# Side-chain chemistry at a SUKH-3 interface

How can a helical binder satisfy a surface that mixes aromatic rings, acidic side chains, polar loops and hydrophobic strands? Burying nonpolar groups is favorable, but burying charges without partners is costly, and everything must fit. This is the problem posed by a SUKH-3 domain-containing protein from a Clostridiaceae bacterium.

Target sequence: MNQNTINRLLYAGWHHNRKININSIKQKYNQIGLEMPNNVEQFLIEFGMIKIDAPDKKYYDVDFNPFKAIGDYFDSDYFRECLIEYGVNDMVYPIGEARQSNLIVLMTEQNVFYCFTDGCLVKVGDCIEDMLDCLVGECRKEEIILN

Starting binder, a 94-residue minibinder: DAVDLWDFLFKALREIREAREELRANGEFSPEEREEIRENLREFRDALREFIENRGDELDDEERKIARRAYKKIRELMKLLGFDDDFDDDFDDV

All structures and binding effects here are inferred by computation, not observed.

The binder meets the target with its first and third helices. Each step makes one or more substitutions in the parent, the best design so far.

## Step 1: Phe10Trp

Problem: Is the Phe10Trp variant predicted to gain or lose affinity for the target?

Solution: It loses predicted affinity. In the first helix, Phe10 nestles against the target's Arg99, Asn102, Leu103 and Cys120. With tryptophan, no reliable complex emerges, which suggests that the larger ring overfills this space. The starting design remains the parent.

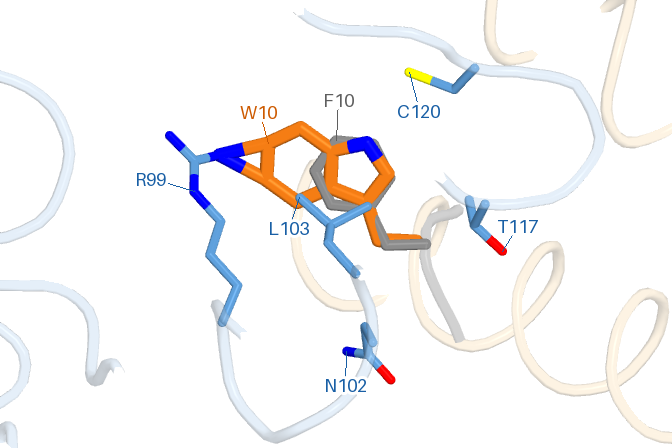
Phe10Trp beside target Arg99, Asn102, Leu103 and Cys120, with the old side chain gray, the new one orange and target residues blue. Throughout, dashed lines are the polar contacts of just the one model drawn; the discussion ignores those that don't recur across predictions.

## Step 2: Arg24Ile

Problem: What does Arg24Ile do to the binder's predicted affinity?

Solution: It lowers it. Farther along the first helix, Arg24 forms salt bridges with target Asp75 and Glu81 and rests on Tyr78. Isoleucine cannot pair with acids, a plausible cost in this parent, although the variant's placement is too uncertain to inspect. Arginine stays.

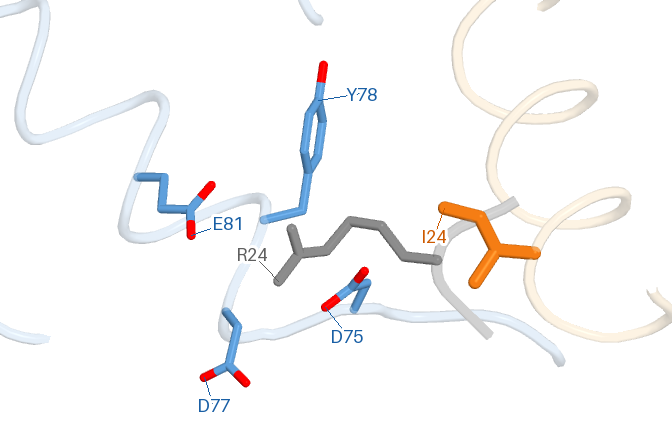
Arg24Ile with target Asp75, Tyr78 and Glu81.

## Step 3: Arg69Lys

Problem: A colleague expects the Arg69Lys variant to bind more poorly than the parent. Do the predictions agree?

Solution: No, predicted binding is comparable. Arg69, in the third helix, hydrogen-bonds to the target's Tyr86, Asn147 and Gly119 backbone. Lysine keeps the Asn147 bond and lies against Gly119, so arginine's wider network appears dispensable. The parent is unchanged.

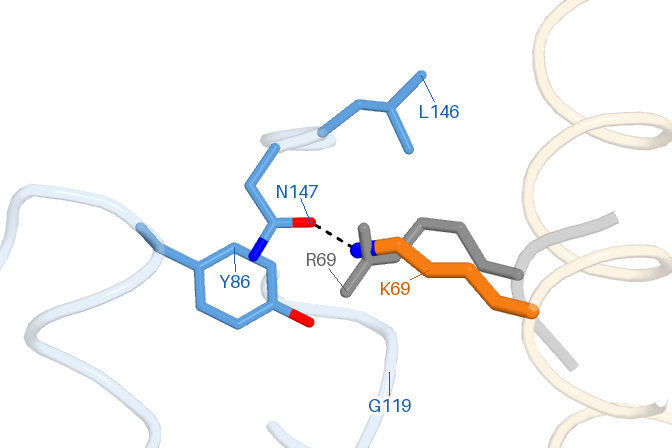
Arg69Lys with target Tyr86, Gly119 and Asn147.

## Step 4: Arg14His

Problem: Describe the change in predicted affinity resulting from Arg14His.

Solution: Predicted affinity falls. Arg14, in the first helix, packs against and hydrogen-bonds to target Asn102, while its backbone bonds to Thr117. The histidine variant finds no dependable position. Its shorter side chain may serve Asn102 less well in this parent, and it is discarded.

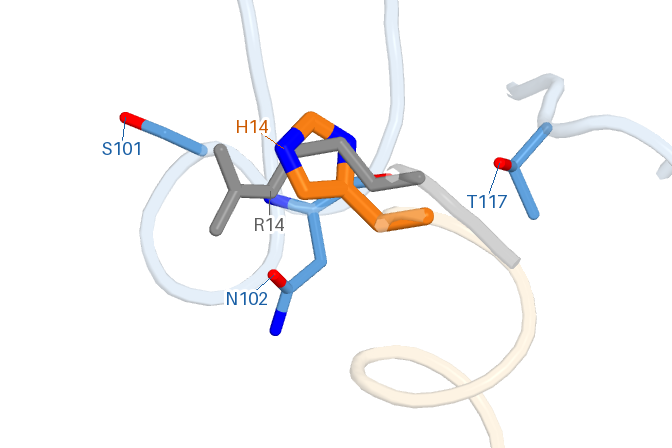
Arg14His with target Ser101, Asn102 and Thr117.

## Step 5: Arg24Asp

Problem: Does the Arg24Asp variant gain or lose affinity in the model?

Solution: It loses modelled affinity. The substitution puts a negative charge where arginine pairs with target Asp75 and Glu81. Repulsion is a reasonable inference, though there is no trustworthy pose to confirm it. Arg24 is retained.

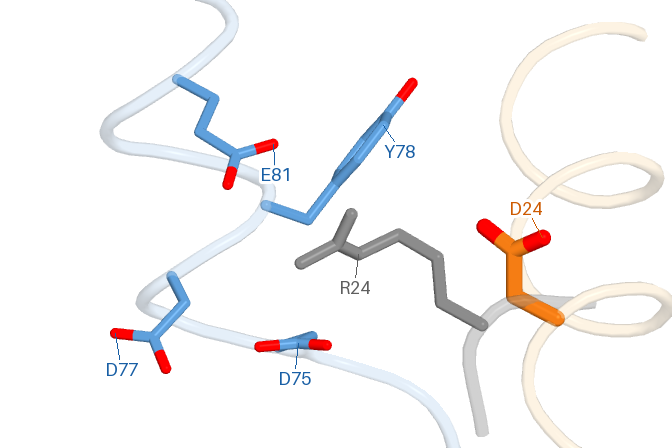
Arg24Asp with target Asp75, Asp77, Tyr78 and Glu81.

## Step 6: Arg20Lys

Problem: What does Arg20Lys do to computed affinity?

Solution: It raises it. Both side chains at this first-helix position lie on target Tyr78 and form a salt bridge with Asp118. The visible change is next door, where binder Arg17 trades its packing on Asp118 for Tyr78. The slimmer lysine may let its neighbor settle better while preserving the charge pair. This variant becomes the parent.

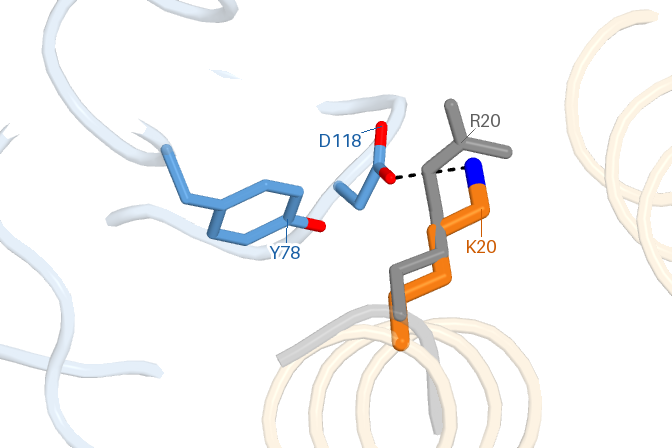
Arg20Lys with target Tyr78 and Asp118.

## Step 7: Ile16Val

Problem: Is a colleague right to think that Ile16Val weakens predicted binding?

Solution: No, the variant is predicted to bind more strongly. Ile16, in the first helix, has no consistent target contact, yet the smaller valine packs against target Asp118. Binder Lys73 also gains contact with target Gly119. Trimming a methylene may allow a closer approach to this loop. Val16 is carried forward.

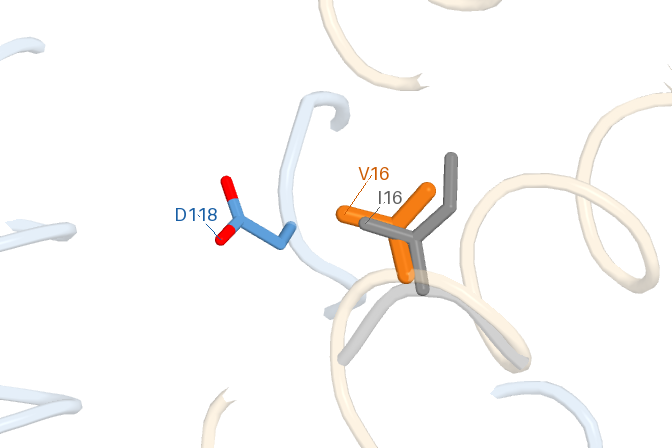
Ile16Val with target Asp118.

## Step 8: Leu13Lys

Problem: Describe how predicted affinity responds to Leu13Lys.

Solution: Predicted affinity falls sharply. Leu13, in the first helix, presses against target Thr117, Asp118 and Gly119, and its backbone hydrogen-bonds to Thr117. Lysine yields no credible complex. Despite the nearby acid, a long, charged side chain probably fits poorly where the chains lie so close. The parent stands.

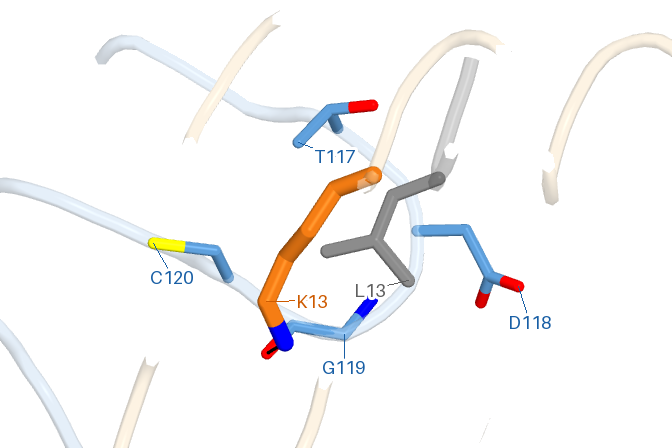
Leu13Lys with target Thr117, Asp118 and Gly119.

## Step 9: Glu21Leu

Problem: Is the Glu21Leu variant expected to gain or lose affinity?

Solution: It is expected to gain affinity. Glu21, in the first helix, sits among target Tyr73, Tyr78 and Phe79 without a salt bridge. Leucine packs on Tyr78, Phe79 and Asp75, and binder Arg17 gains a hydrogen bond to the target's Asn102 backbone. A nonpolar group likely suits these rings better than a carboxylate, which is costly to strip of water. Leu21 joins the parent.

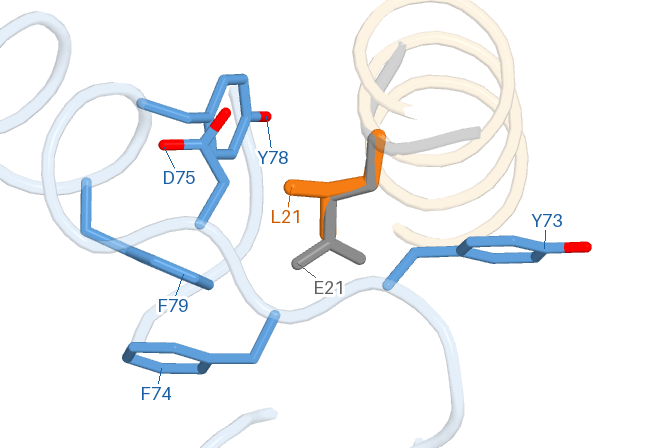
Glu21Leu with target Tyr73, Asp75, Tyr78 and Phe79.

## Step 10: Arg24Ile

Problem: What does Arg24Ile do to predicted affinity now that the parent carries Val16, Lys20 and Leu21?

Solution: Nothing meaningful; predicted affinity holds steady. Isoleucine gives up the salt bridges to target Asp75 and Glu81 but keeps contact with Tyr78. The same substitution hurts in step 2, so the improved interface may depend less on those bridges. With no gain, Arg24 stays.

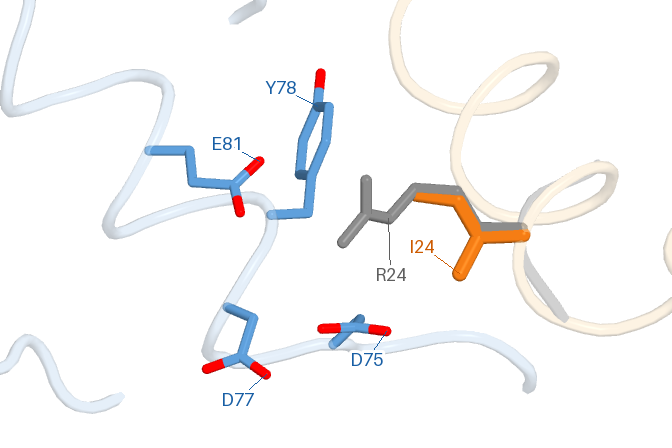
Arg24Ile with target Asp75, Tyr78 and Glu81.

## Step 11: Glu62Arg

Problem: A colleague suspects that the Glu62Arg variant binds more poorly than the parent. What does the model say?

Solution: Modelled binding is comparable. Either side chain at this third-helix position leans on target Ile144, a contact that apparently does not depend on charge. Binder Ile66 also reaches target Ile144, and binder Lys73 pairs with target Glu85, without net benefit. Glu62 remains.

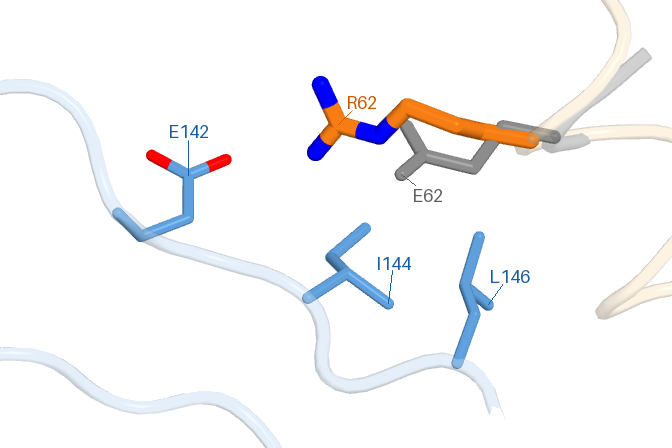
Glu62Arg with target Glu142, Ile144 and Leu146.

## Step 12: Phe10Pro and Arg24His

Problem: Describe the change in predicted affinity when Phe10Pro and Arg24His are combined.

Solution: Predicted affinity falls steeply. Proline removes the ring that meets target Arg99, Leu103 and Cys120, and it lacks the amide hydrogen that helps hold a helix together. Histidine is shorter than arginine and mostly neutral, a poorer partner for target Asp75 and Glu81. No reliable pose results, and the loss cannot be assigned to either substitution alone. Neither is kept.

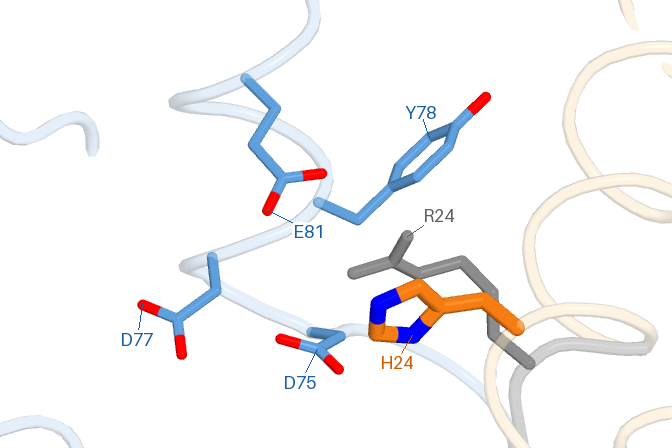
Arg24His with target Asp75, Tyr78 and Glu81.

## Step 13: Arg69Tyr

Problem: Does the Arg69Tyr variant gain or lose computed affinity?

Solution: It loses a great deal of computed affinity. Tyrosine gives up arginine's hydrogen bonds to target Tyr86 and the Gly119 backbone, instead bonding to Asn147 while still touching Gly119. Binder Arg17 loses its bond to target Asn102, and binder Lys73 its packing on target Asp118.

Lysine makes the same local contacts harmlessly in step 3, so those alone do not explain the drop. The rigid ring or the missing positive charge may be responsible. The parent is kept.

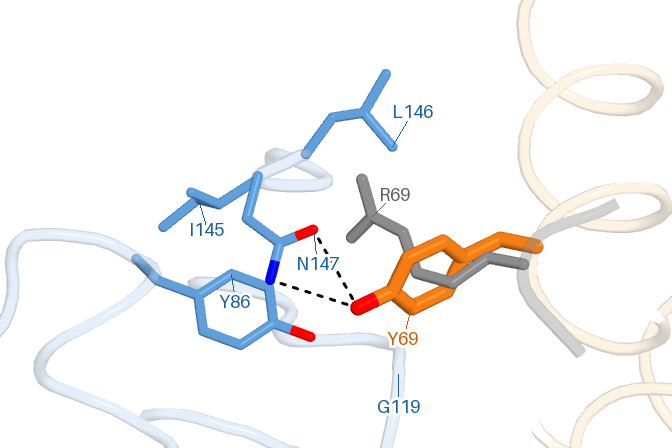
Arg69Tyr with target Tyr86, Gly119 and Asn147.

## Step 14: Glu62Lys and Ile66Leu

Problem: What do Glu62Lys and Ile66Leu together do to predicted affinity?

Solution: Little; predicted affinity is about the same. In the third helix, Lys62 only grazes target Ile144 and Leu146, while Leu66 preserves isoleucine's packing on Cys120 and Leu146. Binder Arg69 leaves target Gly119 for Leu146 and a salt bridge with Glu85, and binder Val3 loses touch with target Tyr60. These exchanges seem to balance, and the pair is not adopted.

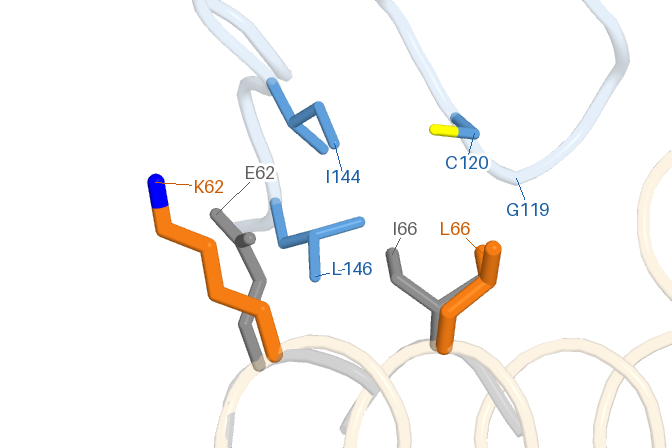
Ile66Leu and Glu62Lys with target Cys120, Ile144 and Leu146.

## Step 15: Phe10Leu and Arg14Pro

Problem: Would you agree with a colleague who expects Phe10Leu with Arg14Pro to weaken binding?

Solution: Yes, predicted binding is far weaker. Leucine offers less surface than phenylalanine to target Arg99, Leu103 and Cys120. Proline cannot reproduce Arg14's hydrogen bonds to target Asn102 and the Gln100 and Ser101 backbones, and it may kink the helix. The complex cannot be placed with confidence, and either substitution could be the cause. Both are dropped.

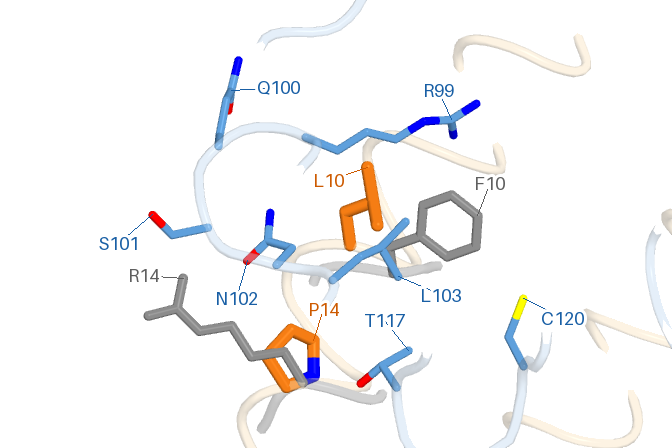
Phe10Leu and Arg14Pro with target Arg99, Ser101, Asn102, Leu103 and Cys120.

## Step 16: Leu13Gly and Arg69Lys

Problem: Describe the change in predicted affinity resulting from Leu13Gly with Arg69Lys.

Solution: Predicted affinity rises. Gly13 gives up leucine's packing, keeps the backbone bond to target Thr117 and adds a backbone-to-backbone hydrogen bond with Asp118. Lys69 rests on target Leu146 instead of bonding to Tyr86 and Gly119.

Elsewhere, binder Trp6 gains target Leu146, the Phe10 backbone bonds to target Thr117, and binder Arg17 packs on target Phe116. The binder's Arg14 and Arg17 lose their hydrogen bonds to target Asn102, and its Val3 leaves target Tyr60.

Removing a side chain plausibly lets the helix sit closer, consistent with lysine's poor showing at position 13. However, Gly13 is never tested alone, and Lys69 is neutral only in an earlier parent, so the credit belongs to the pair. Both enter the parent.

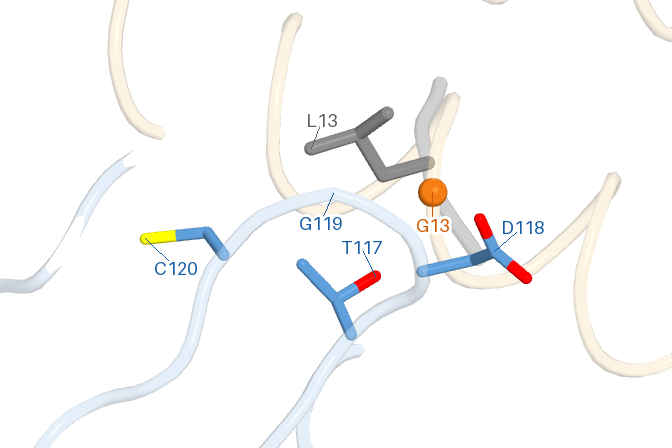
Leu13Gly with target Thr117, Asp118 and Gly119.

## Step 17: Arg14His and Asn26Ile

Problem: Is the variant with Arg14His and Asn26Ile predicted to gain or lose affinity?

Solution: Neither; predicted affinity is essentially unchanged. His14 retains the hydrogen bond to the target's Ser101 backbone, the packing on Asn102 and its own backbone bond to Thr117. Farther along the helix, Ile26 merely brushes target Tyr73, to which asparagine hydrogen-bonds.

Histidine may be tolerated here, unlike in step 4, because this parent already lacks Arg14's bond to Asn102, though the second substitution clouds the comparison. The parent stays.

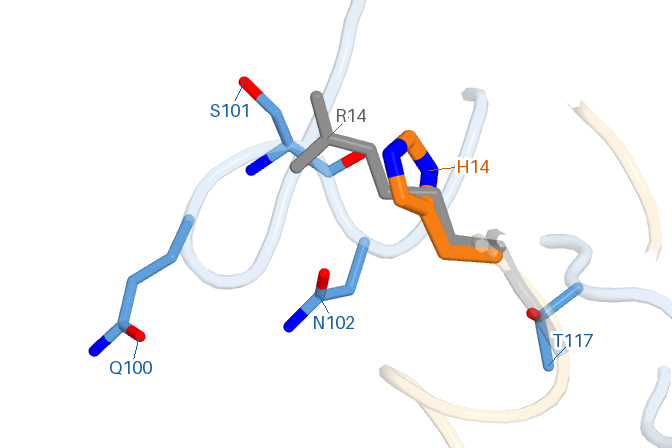
Arg14His with target Ser101, Asn102 and Thr117.

## The resulting design

The best design comes from step 16 and carries Leu13Gly, Ile16Val, Arg20Lys, Glu21Leu and Arg69Lys. Its interface is modelled with confidence, and its predicted binding is far better than that of the start.

Final sequence: DAVDLWDFLFKAGREVREAKLELRANGEFSPEEREEIRENLREFRDALREFIENRGDELDDEERKIARKAYKKIRELMKLLGFDDDFDDDFDDV

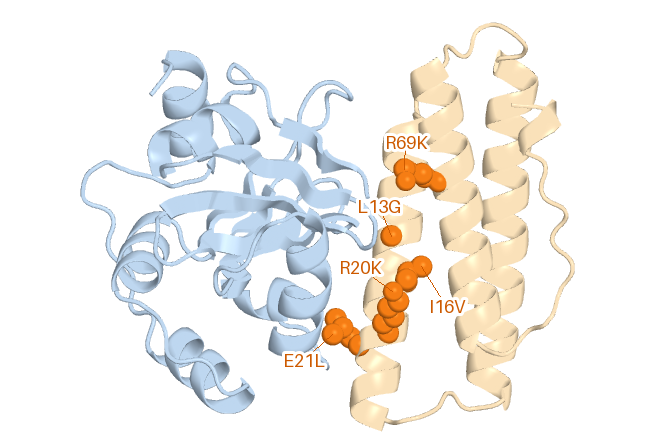
The final complex, with the target pale blue, the binder pale orange and side chains that differ from the start as orange spheres.

## What this target wants from a binder

The predictions favor a first helix lying close against target Thr117 and Asp118, with small residues facing them: valine at binder position 16 and glycine at 13, the latter tested only alongside Lys69. They favor keeping Phe10 against target Arg99, Leu103 and Cys120, and a nonpolar leucine at 21 among the target's aromatic rings. Binder Trp6 and Arg17 also pack against the target, but are never varied.

Positive side chains suit the acidic patches, with binder Lys20 and Lys73 pairing with target Asp118, and binder Arg24 with target Asp75 and Glu81. Binder position 69 accepts a flexible, basic arginine or lysine, while 62 tolerates either charge. Arginine is the safer choice at 14 and 24, since replacements break even only in improved parents.

The predictions argue against tryptophan at binder position 10, lysine at 13, aspartate at 24 and tyrosine at 69. Proline within the first helix also looks unwise, although it appears only in paired substitutions.